A leucine in a β-strand, flanked by a serine and a lysine, lay at the center of the binding site on a restriction endonuclease type IV Mrr domain-containing protein from Sulfurovum sp. AS07-7. The binder was a 124-residue nanobody. All structures and binding verdicts here were computed, and none was checked by experiment.

Target sequence: MKELVELLAKKGIVFKSLKSIDASKLKSRKKIDIYIGVDLKNSYCALFQIYKKSRFIKKDANEVVELVQRLETFNESKIKFRYIIIKSPICSKAKLFLEENDFKVVEKIDAVS

Starting nanobody: QVQLQESGGGLVQAGGSLRLSCTVSGRISIILAMGWFRQAAGKGREFVAAMDNVGGNTYHTDSVKGRFTISKDSAKNTMYLQMNSLKPEDTAVYYCAHSNVFDRSNIAGVLENWGQGTQVTVSS

A model of the two together, with the target as the first chain:
């Protein structure tokens, strides 16, 4: 968590508050850490931290887009900003799909090694 | 679910030191804040100290500032309260607490999930 917040702070994104949401409350059994934040401008932000070690593919991106929609319903609010951290290589089709759905993809580990 | 186990309480003479431990298990990834409250006999619970898992900041109530230090060992999933220069007015049951919420302006107010407590008695 501290690493995610520090990376976002370097991009000028600072939170007044954060709340951890259990994935089960969004009808998901996936190993994903989910957070709702309020930034300094009082905008709602969604944060997703992905722990899978294998390559992140378009199927995974579809699942995350569905989760943010369920999160908006759960929180009864519009999520203005969407951040996702993927610690494994991401396929270009998955990254494009996330970006088309207004996610900012924060990559910790590149596909090269 | 998150489980807490406090330890390290006991009897100590004024001016002495004691270290409380709070070991955490279960869904540790949901924890955004942890801290300590205390409750003296016949009094309400009082915030003592906290730390967040967002920016890594620590927080202390004024009466313990400079005497108590909150810290963690992430490898052991354990939070500590090092209590130095203890006074009889520090006598209380000390509770470990956690939250899945972080609030920059009210860290004490979000710590609503606490354990069973450990007795600290400071004799004169």
């Amino acid at each position: 968590m501290k690493e995610l917040v520090e990376l976002l702070a370097k991009k000028g994104i600072v939170f007044k508050s954060l709340k951890s949401i259990d994935a089960s409350k969004l009808k998901s059994r996936k190993k994903i850490d989910i957070y709702i934040g309020v930034d300094l401008k009082n905008s709602y932000c969604a944060l997703f931290q992905i722990y899978k070690k294998s390559r992140f593919i378009k199927k995974d991106a579809n699942e995350v887009v569905e989760l943010v929609q369920r999160l908006e319903t759960f929180n009864e609010s519009k999520i203005k900003f969407r951040y996702i951290i993927i610690k494994s290589p991401i396929c270009s089709k998955a990254k494009l799909f996330l970006e088309e759905n207004d996610f900012k993809v924060v990559e910790k580990i590149d596909a090269v090694s | 679910q998150v489980q807490l186990q406090e330890s390290g309480g006991g009897l100590v003479q004024a001016g002495g030191s004691l270290r409380l431990s709070c070991t955490v298990s279960g869904r540790i990834s949901i924890i955004l804040a942890m801290g300590w409250f205390r409750q003296a006999a016949g009094k309400g619970r009082e915030f003592v100290a906290a730390m967040d898992n967002v920016g890594g900041n620590t927080y202390h109530t004024d009466s313990v500032k400079g005497r108590f230090t909150i810290s963690k060992d992430s490898a052991k999933n354990t939070m500590y309260l090092q209590m130095n220069s203890l006074k009889p007015e520090d006598t209380a049951v000390y509770y470990c607490a956690h939250s899945n919420v972080f609030d920059r302006s009210n860290i004490a107010g979000v710590l609503e999930n606490w354990g069973q407590g450990t007795q600290v008695t400071v004799s004169s």

Numbering is sequential along each chain and follows no antibody scheme. At the start, the nanobody's CDR3 ran alongside that strand, with Asn100, Phe102 and Arg104 making main-chain hydrogen bonds to target Ser20, Leu18 and Lys16, respectively. In CDR1, Arg27 formed a salt bridge with target Asp22, Ser29 bonded to target Asp33 and Tyr35, and Leu32 rested against target Leu18, Lys19 and Tyr35. Val54 of CDR2 met target Val5 and Leu18.

## Step 1: Positions 30, 33 and 34

For Ile30Leu/Ala33Thr/Met34Thr in CDR1, the predicted binding verdict was favorable. Ile30 had only grazed target Ser20, whereas Leu30 hydrogen-bonded to it through its backbone and leaned on target Asp22. Positions 33 and 34 made no lasting contact before or after, though the replacements' separate effects were untested. All three were carried forward.

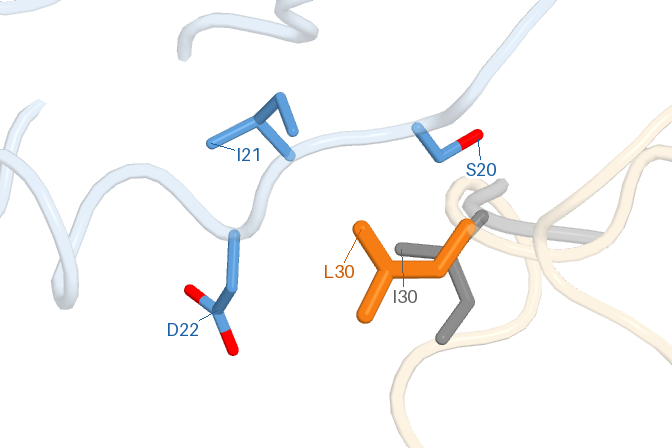
Ile30Leu beside target Ser20, Ile21 and Asp22, with the old side chain gray, the new one orange and target residues blue. Each close-up shows one of several predicted models, with close polar atoms joined by dashes; a bond that most other predictions lack is treated as absent in the text.

## Step 2: Positions 29, 32 and 101

Swapping in Ser29Lys/Leu32Phe/Val101Thr left a much weaker predicted binder. Leu32 had nestled among target Leu18, Lys19, Ser20 and Tyr35, with Val101 against target Lys19 and Ser29 now only skimming the surface. The variant could not be placed reliably on the target and was dropped.

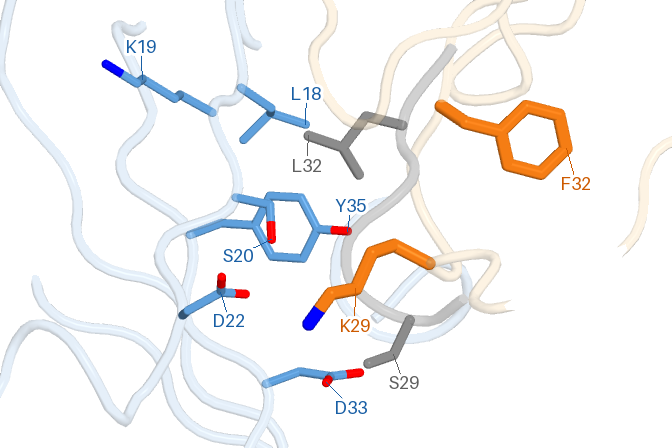
Leu32Phe and Ser29Lys with target Leu18, Lys19, Ser20, Asp22, Asp33 and Tyr35.

## Step 3: Positions 102 and 105

Phe102Tyr/Ser105Asp in CDR3, compared with the best design so far, produced tighter predicted binding. Tyr102 kept the main-chain bond to target Leu18 and added packing against Ser17 and Leu18, although binder Arg104 lost a hydrogen bond to the backbone of target Phe15. Position 105 had no persistent contact either way. The added packing may explain the gain, but neither replacement was tried alone. Both were kept.

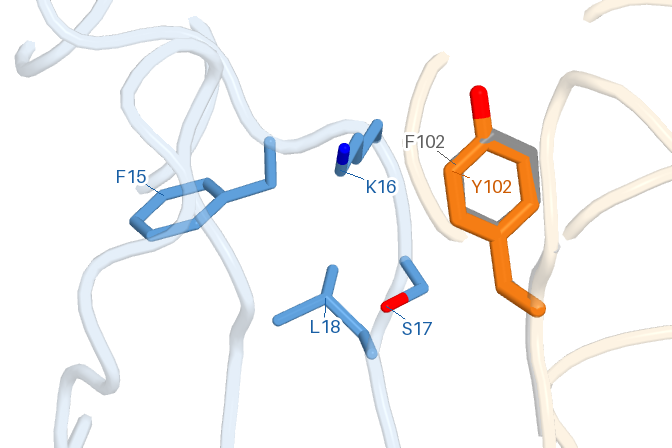
Phe102Tyr with target Phe15, Lys16, Ser17 and Leu18.

## Step 4: Positions 27, 53 and 102

The modelled affinity conferred by Arg27Asn/Asn53Phe/Tyr102Met trailed far behind that of the best design so far. Short, neutral Asn27 gave up the salt bridge to target Asp22, a plausible cost, and binder Leu30 stopped packing against target Ser20. Met102 preserved the tyrosine's contacts, while Phe53 only brushed target Lys2. The set was discarded.

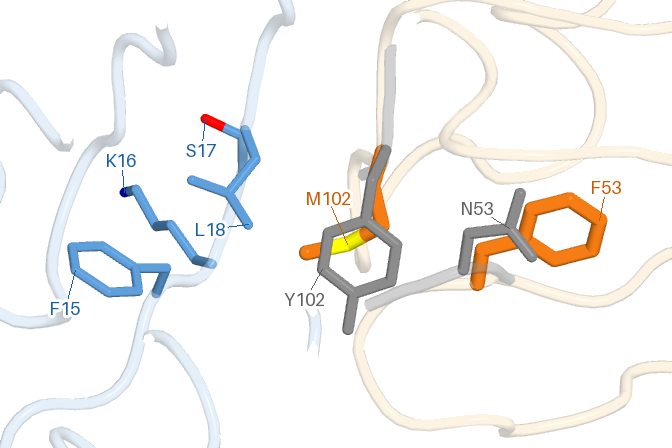
Tyr102Met and Asn53Phe, shown with target Phe15 through Leu18.

## Step 5: Position 104

For Arg104Glu, the computed verdict was unfavorable, so arginine stayed. Glutamate retained both the main-chain bond and the packing with target Lys16, while binder Leu30 again came off target Ser20. An acid beside a lysine might have seemed attractive, and the local contacts did not explain the decline.

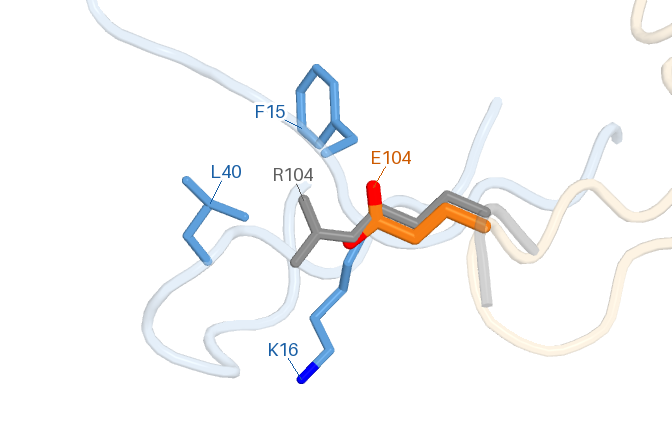
Arg104Glu with target Phe15, Lys16 and Leu40.

## Step 6: Position 100

Swapping in Asn100Val made the nanobody a weaker predicted binder. Main-chain pairing with target Ser20 survived, but the branched, nonpolar valine could not reproduce asparagine's side-chain bond to that residue's backbone. It may have been a poor neighbor for this polar stretch. Asn100 was retained.

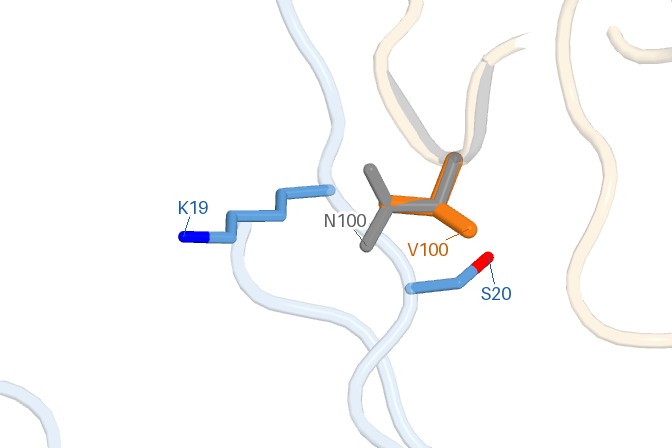
Asn100Val with target Lys19 and Ser20.

## Step 7: Positions 32, 53 and 102

Leu32Phe/Asn53Glu/Tyr102Asn produced far looser modelled binding than the best design so far. It enlarged the side chain facing target Leu18 and Tyr35, put a charge near target Met1 and Lys2, and removed the ring lying on target Ser17 and Leu18. No trustworthy complex emerged, and nothing was kept.

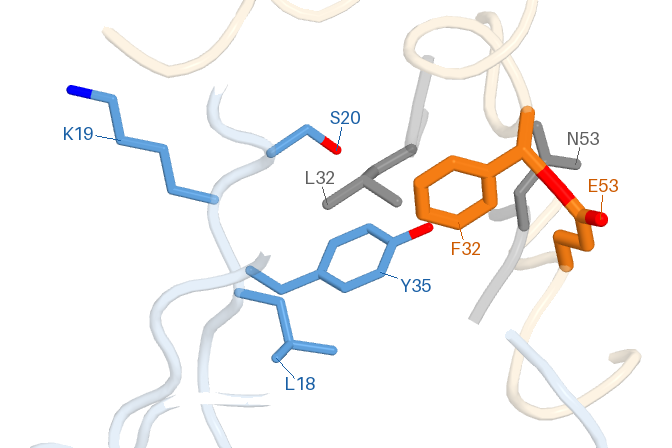
Leu32Phe and Asn53Glu overlaid on the earlier design's pose, with target Leu18, Lys19, Ser20 and Tyr35.

## Step 8: Positions 32, 100 and 102

The affinity expected from Leu32Pro/Asn100Ala/Tyr102Phe fell far short of that of the best design so far. All three positions had contacted the target strand, but the variant's placement was too uncertain to read. Proline may have distorted CDR1 besides removing leucine's packing. The set was dropped.

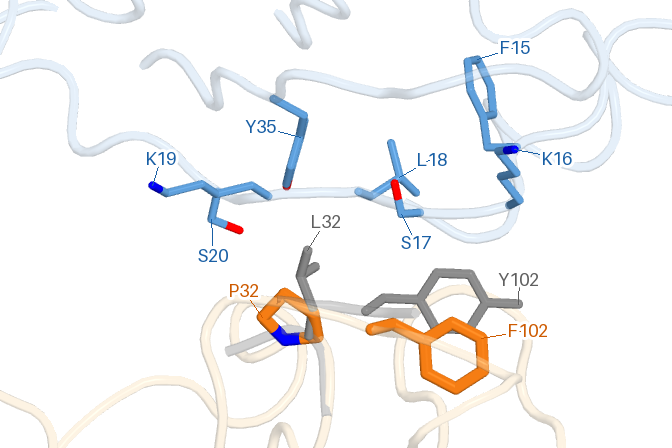
Tyr102Phe and Leu32Pro overlaid on the earlier design's pose, with target Phe15 through Ser20 and Tyr35.

## Step 9: Positions 53, 55 and 101

The predicted verdict on Asn53Val/Gly55Glu/Val101Trp was unfavorable. The bulky tryptophan lay against target Lys19 just as valine had, while Val53 and Glu55 made only glancing contacts. Binder Asn100 gained a backbone hydrogen bond to target Ser20 as Leu30 lost its packing there. No single cause stood out, and none of the replacements was kept.

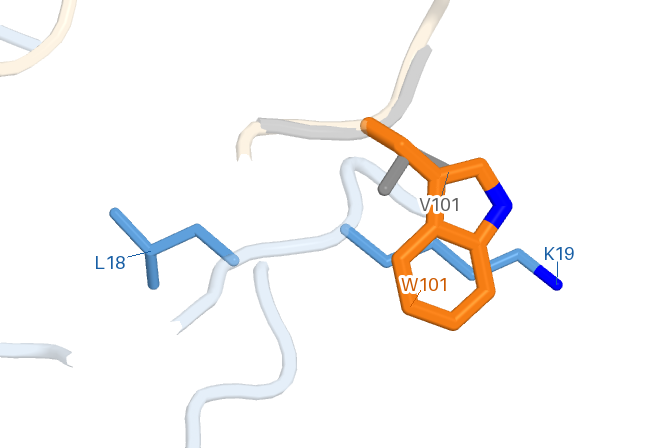
Val101Trp with target Leu18 and Lys19.

## Step 10: Position 32

Swapping in Leu32Phe alone left a far weaker predicted binder, with no dependable docking arrangement. The niche between target Leu18, Lys19, Ser20 and Tyr35 probably could not take a larger, rigid ring. This replacement could therefore have been enough to cause the losses in steps 2 and 7. Leucine stayed.

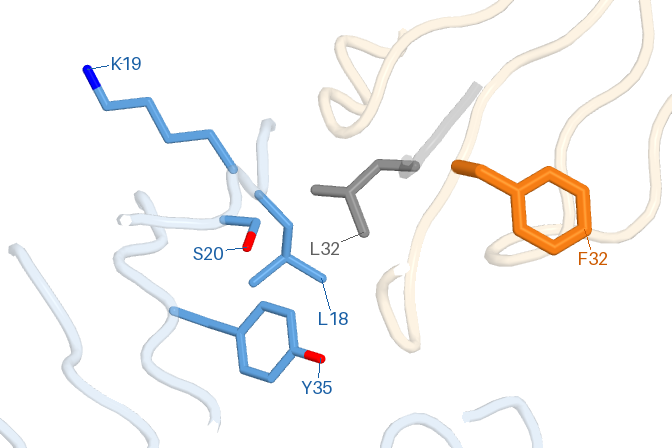
Leu32Phe with target Leu18, Lys19, Ser20 and Tyr35.

## Step 11: Position 100

Asn100Asp produced roughly equivalent predicted binding to the best design so far and was not adopted. Like valine, aspartate kept only the main-chain pairing with target Ser20. Losing the side-chain bond thus seemed insufficient to explain step 6, and asparagine's shape or polarity, which aspartate shares, may have mattered more.

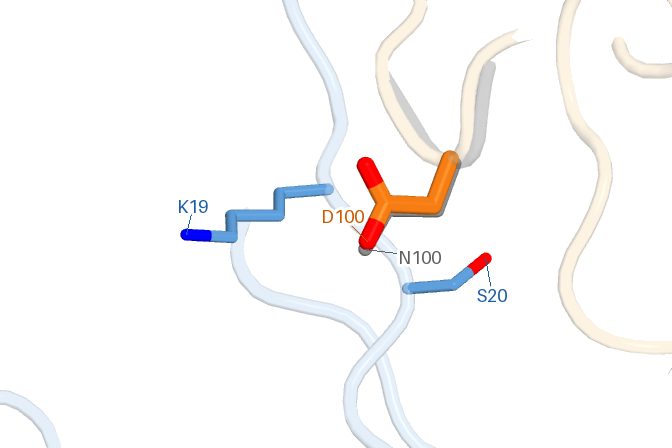
Asn100Asp with target Lys19 and Ser20.

## Step 12: Positions 53, 100 and 102

The computed affinity of Asn53Met/Asn100Tyr/Tyr102Leu trailed that of the best design so far. Main-chain pairing held, but Leu102 no longer covered target Ser17, Tyr100 lacked the side-chain bond to target Ser20, and Met53 had no stable contact. Side-chain fit apparently mattered even with the pairing intact. The variant was set aside.

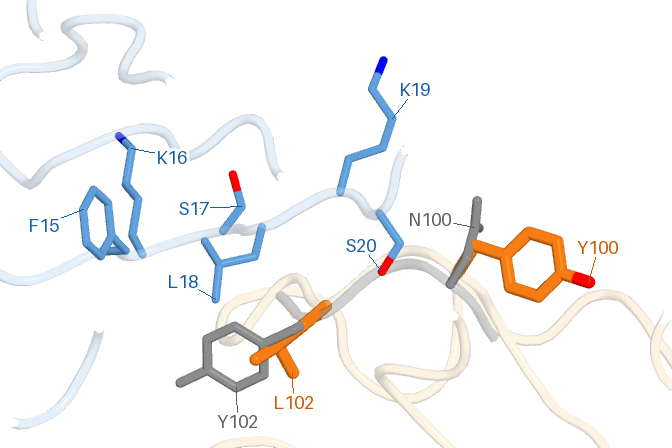
Tyr102Leu and Asn100Tyr with target Phe15 through Ser20.

## Step 13: Positions 57, 103 and 104

For Asn57Thr/Asp103Gly/Arg104Leu, the modelled verdict was strongly unfavorable, and the set was dropped. Contacts at these positions were unchanged, including those between residue 104 and target Lys16. At target Ser20, binder Asn100 gained a backbone bond and Leu30 lost packing. These shifts hardly explained so large a fall, though glycine may have made CDR3 too flexible.

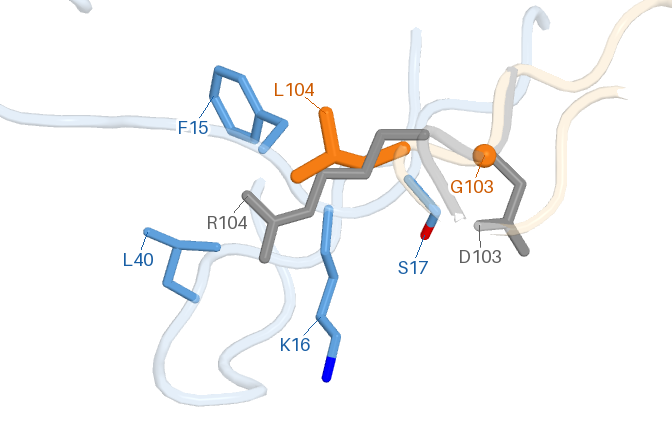
Arg104Leu and Asp103Gly with target Phe15, Lys16, Ser17 and Leu40.

## Step 14: Position 55

Swapping in Gly55Tyr made the nanobody a stronger predicted binder. This CDR2 glycine had scarcely reached target Lys2. Tyrosine lay against Val5 in the target's helix and hydrogen-bonded to the backbone of target Phe15, while binder Tyr102 gained packing against target Lys16. A ring with a polar tip seemed to suit a spot offering both nonpolar surface and accessible backbone. Tyr55 was carried forward.

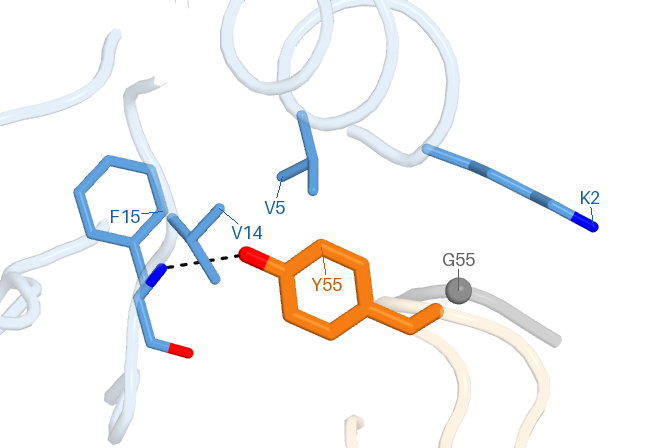
Gly55Tyr with target Lys2, Val5, Val14 and Phe15.

## Step 15: Positions 32, 55 and 100

Leu32Asn/Tyr55Ile/Asn100Thr produced much looser computed binding than the best design so far. Asn32 traded leucine's packing for a hydrogen bond to target Ser20, Ile55 lost hold of target Val5 and Phe15, and Thr100 kept only main-chain pairing. Binder Tyr102 also stopped packing against target Lys16 and Leu18. The new bond apparently could not repay these losses, and nothing was kept.

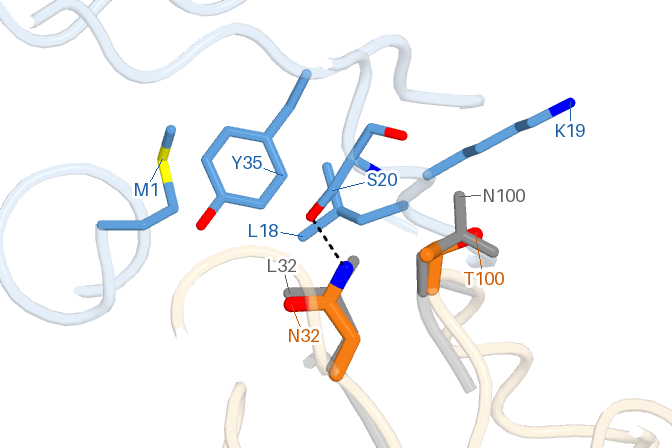
Leu32Asn and Asn100Thr with target Met1, Leu18, Lys19, Ser20 and Tyr35.

## Step 16: Positions 30, 102 and 103

The predicted affinity conferred by Leu30Phe/Tyr102Ile/Asp103Asn lay far below that of the best design so far. Phe30 lost the backbone bond to target Ser20, Ile102 no longer covered target Lys16 and Ser17, and binder Val54 came away from target Leu18. Asn103 still rested on target Ser17. The damage may have been cumulative, and the set was discarded.

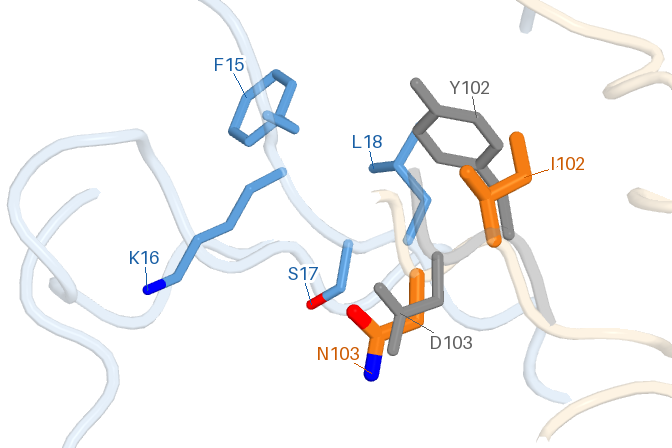
Tyr102Ile and Asp103Asn with target Phe15 through Leu18.

## What the target wanted

The best design overall came from step 14 and carried Ile30Leu/Ala33Thr/Met34Thr/Gly55Tyr/Phe102Tyr/Ser105Asp. It was predicted to bind far better than the start, with a confidently modelled interface.

Final nanobody: QVQLQESGGGLVQAGGSLRLSCTVSGRISLILTTGWFRQAAGKGREFVAAMDNVYGNTYHTDSVKGRFTISKDSAKNTMYLQMNSLKPEDTAVYYCAHSNVYDRDNIAGVLENWGQGTQVTVSS

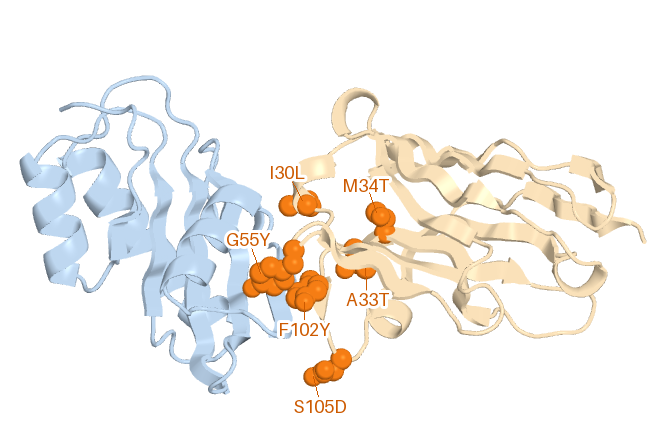
The final complex, with the target pale blue, the binder pale orange and side chains that differ from the start as orange spheres.

The predictions favored a CDR3 paired through its backbone with target Lys16, Leu18 and Ser20, carrying asparagine or aspartate at 100, tyrosine at 102 and arginine rather than glutamate at 104. Around it, they favored leucine at binder position 32, fitted between the target strand and Tyr35, and tyrosine at 55, spanning target Val5 and Phe15. Binder Arg27 and Leu30 at target Asp22, and Val101 and Asp103 along the strand, also looked worth keeping, although their evidence, like that for Tyr102, came from combined replacements. Binder Val54 supplied nonpolar packing but was never varied.

The clearest thing to avoid was phenylalanine at 32, and every variant that gave up that leucine was predicted to bind far more weakly. The predictions also disfavored valine at 100 and every combination that removed the aromatic ring at 102. Preserving the backbone pairing did not by itself preserve predicted affinity.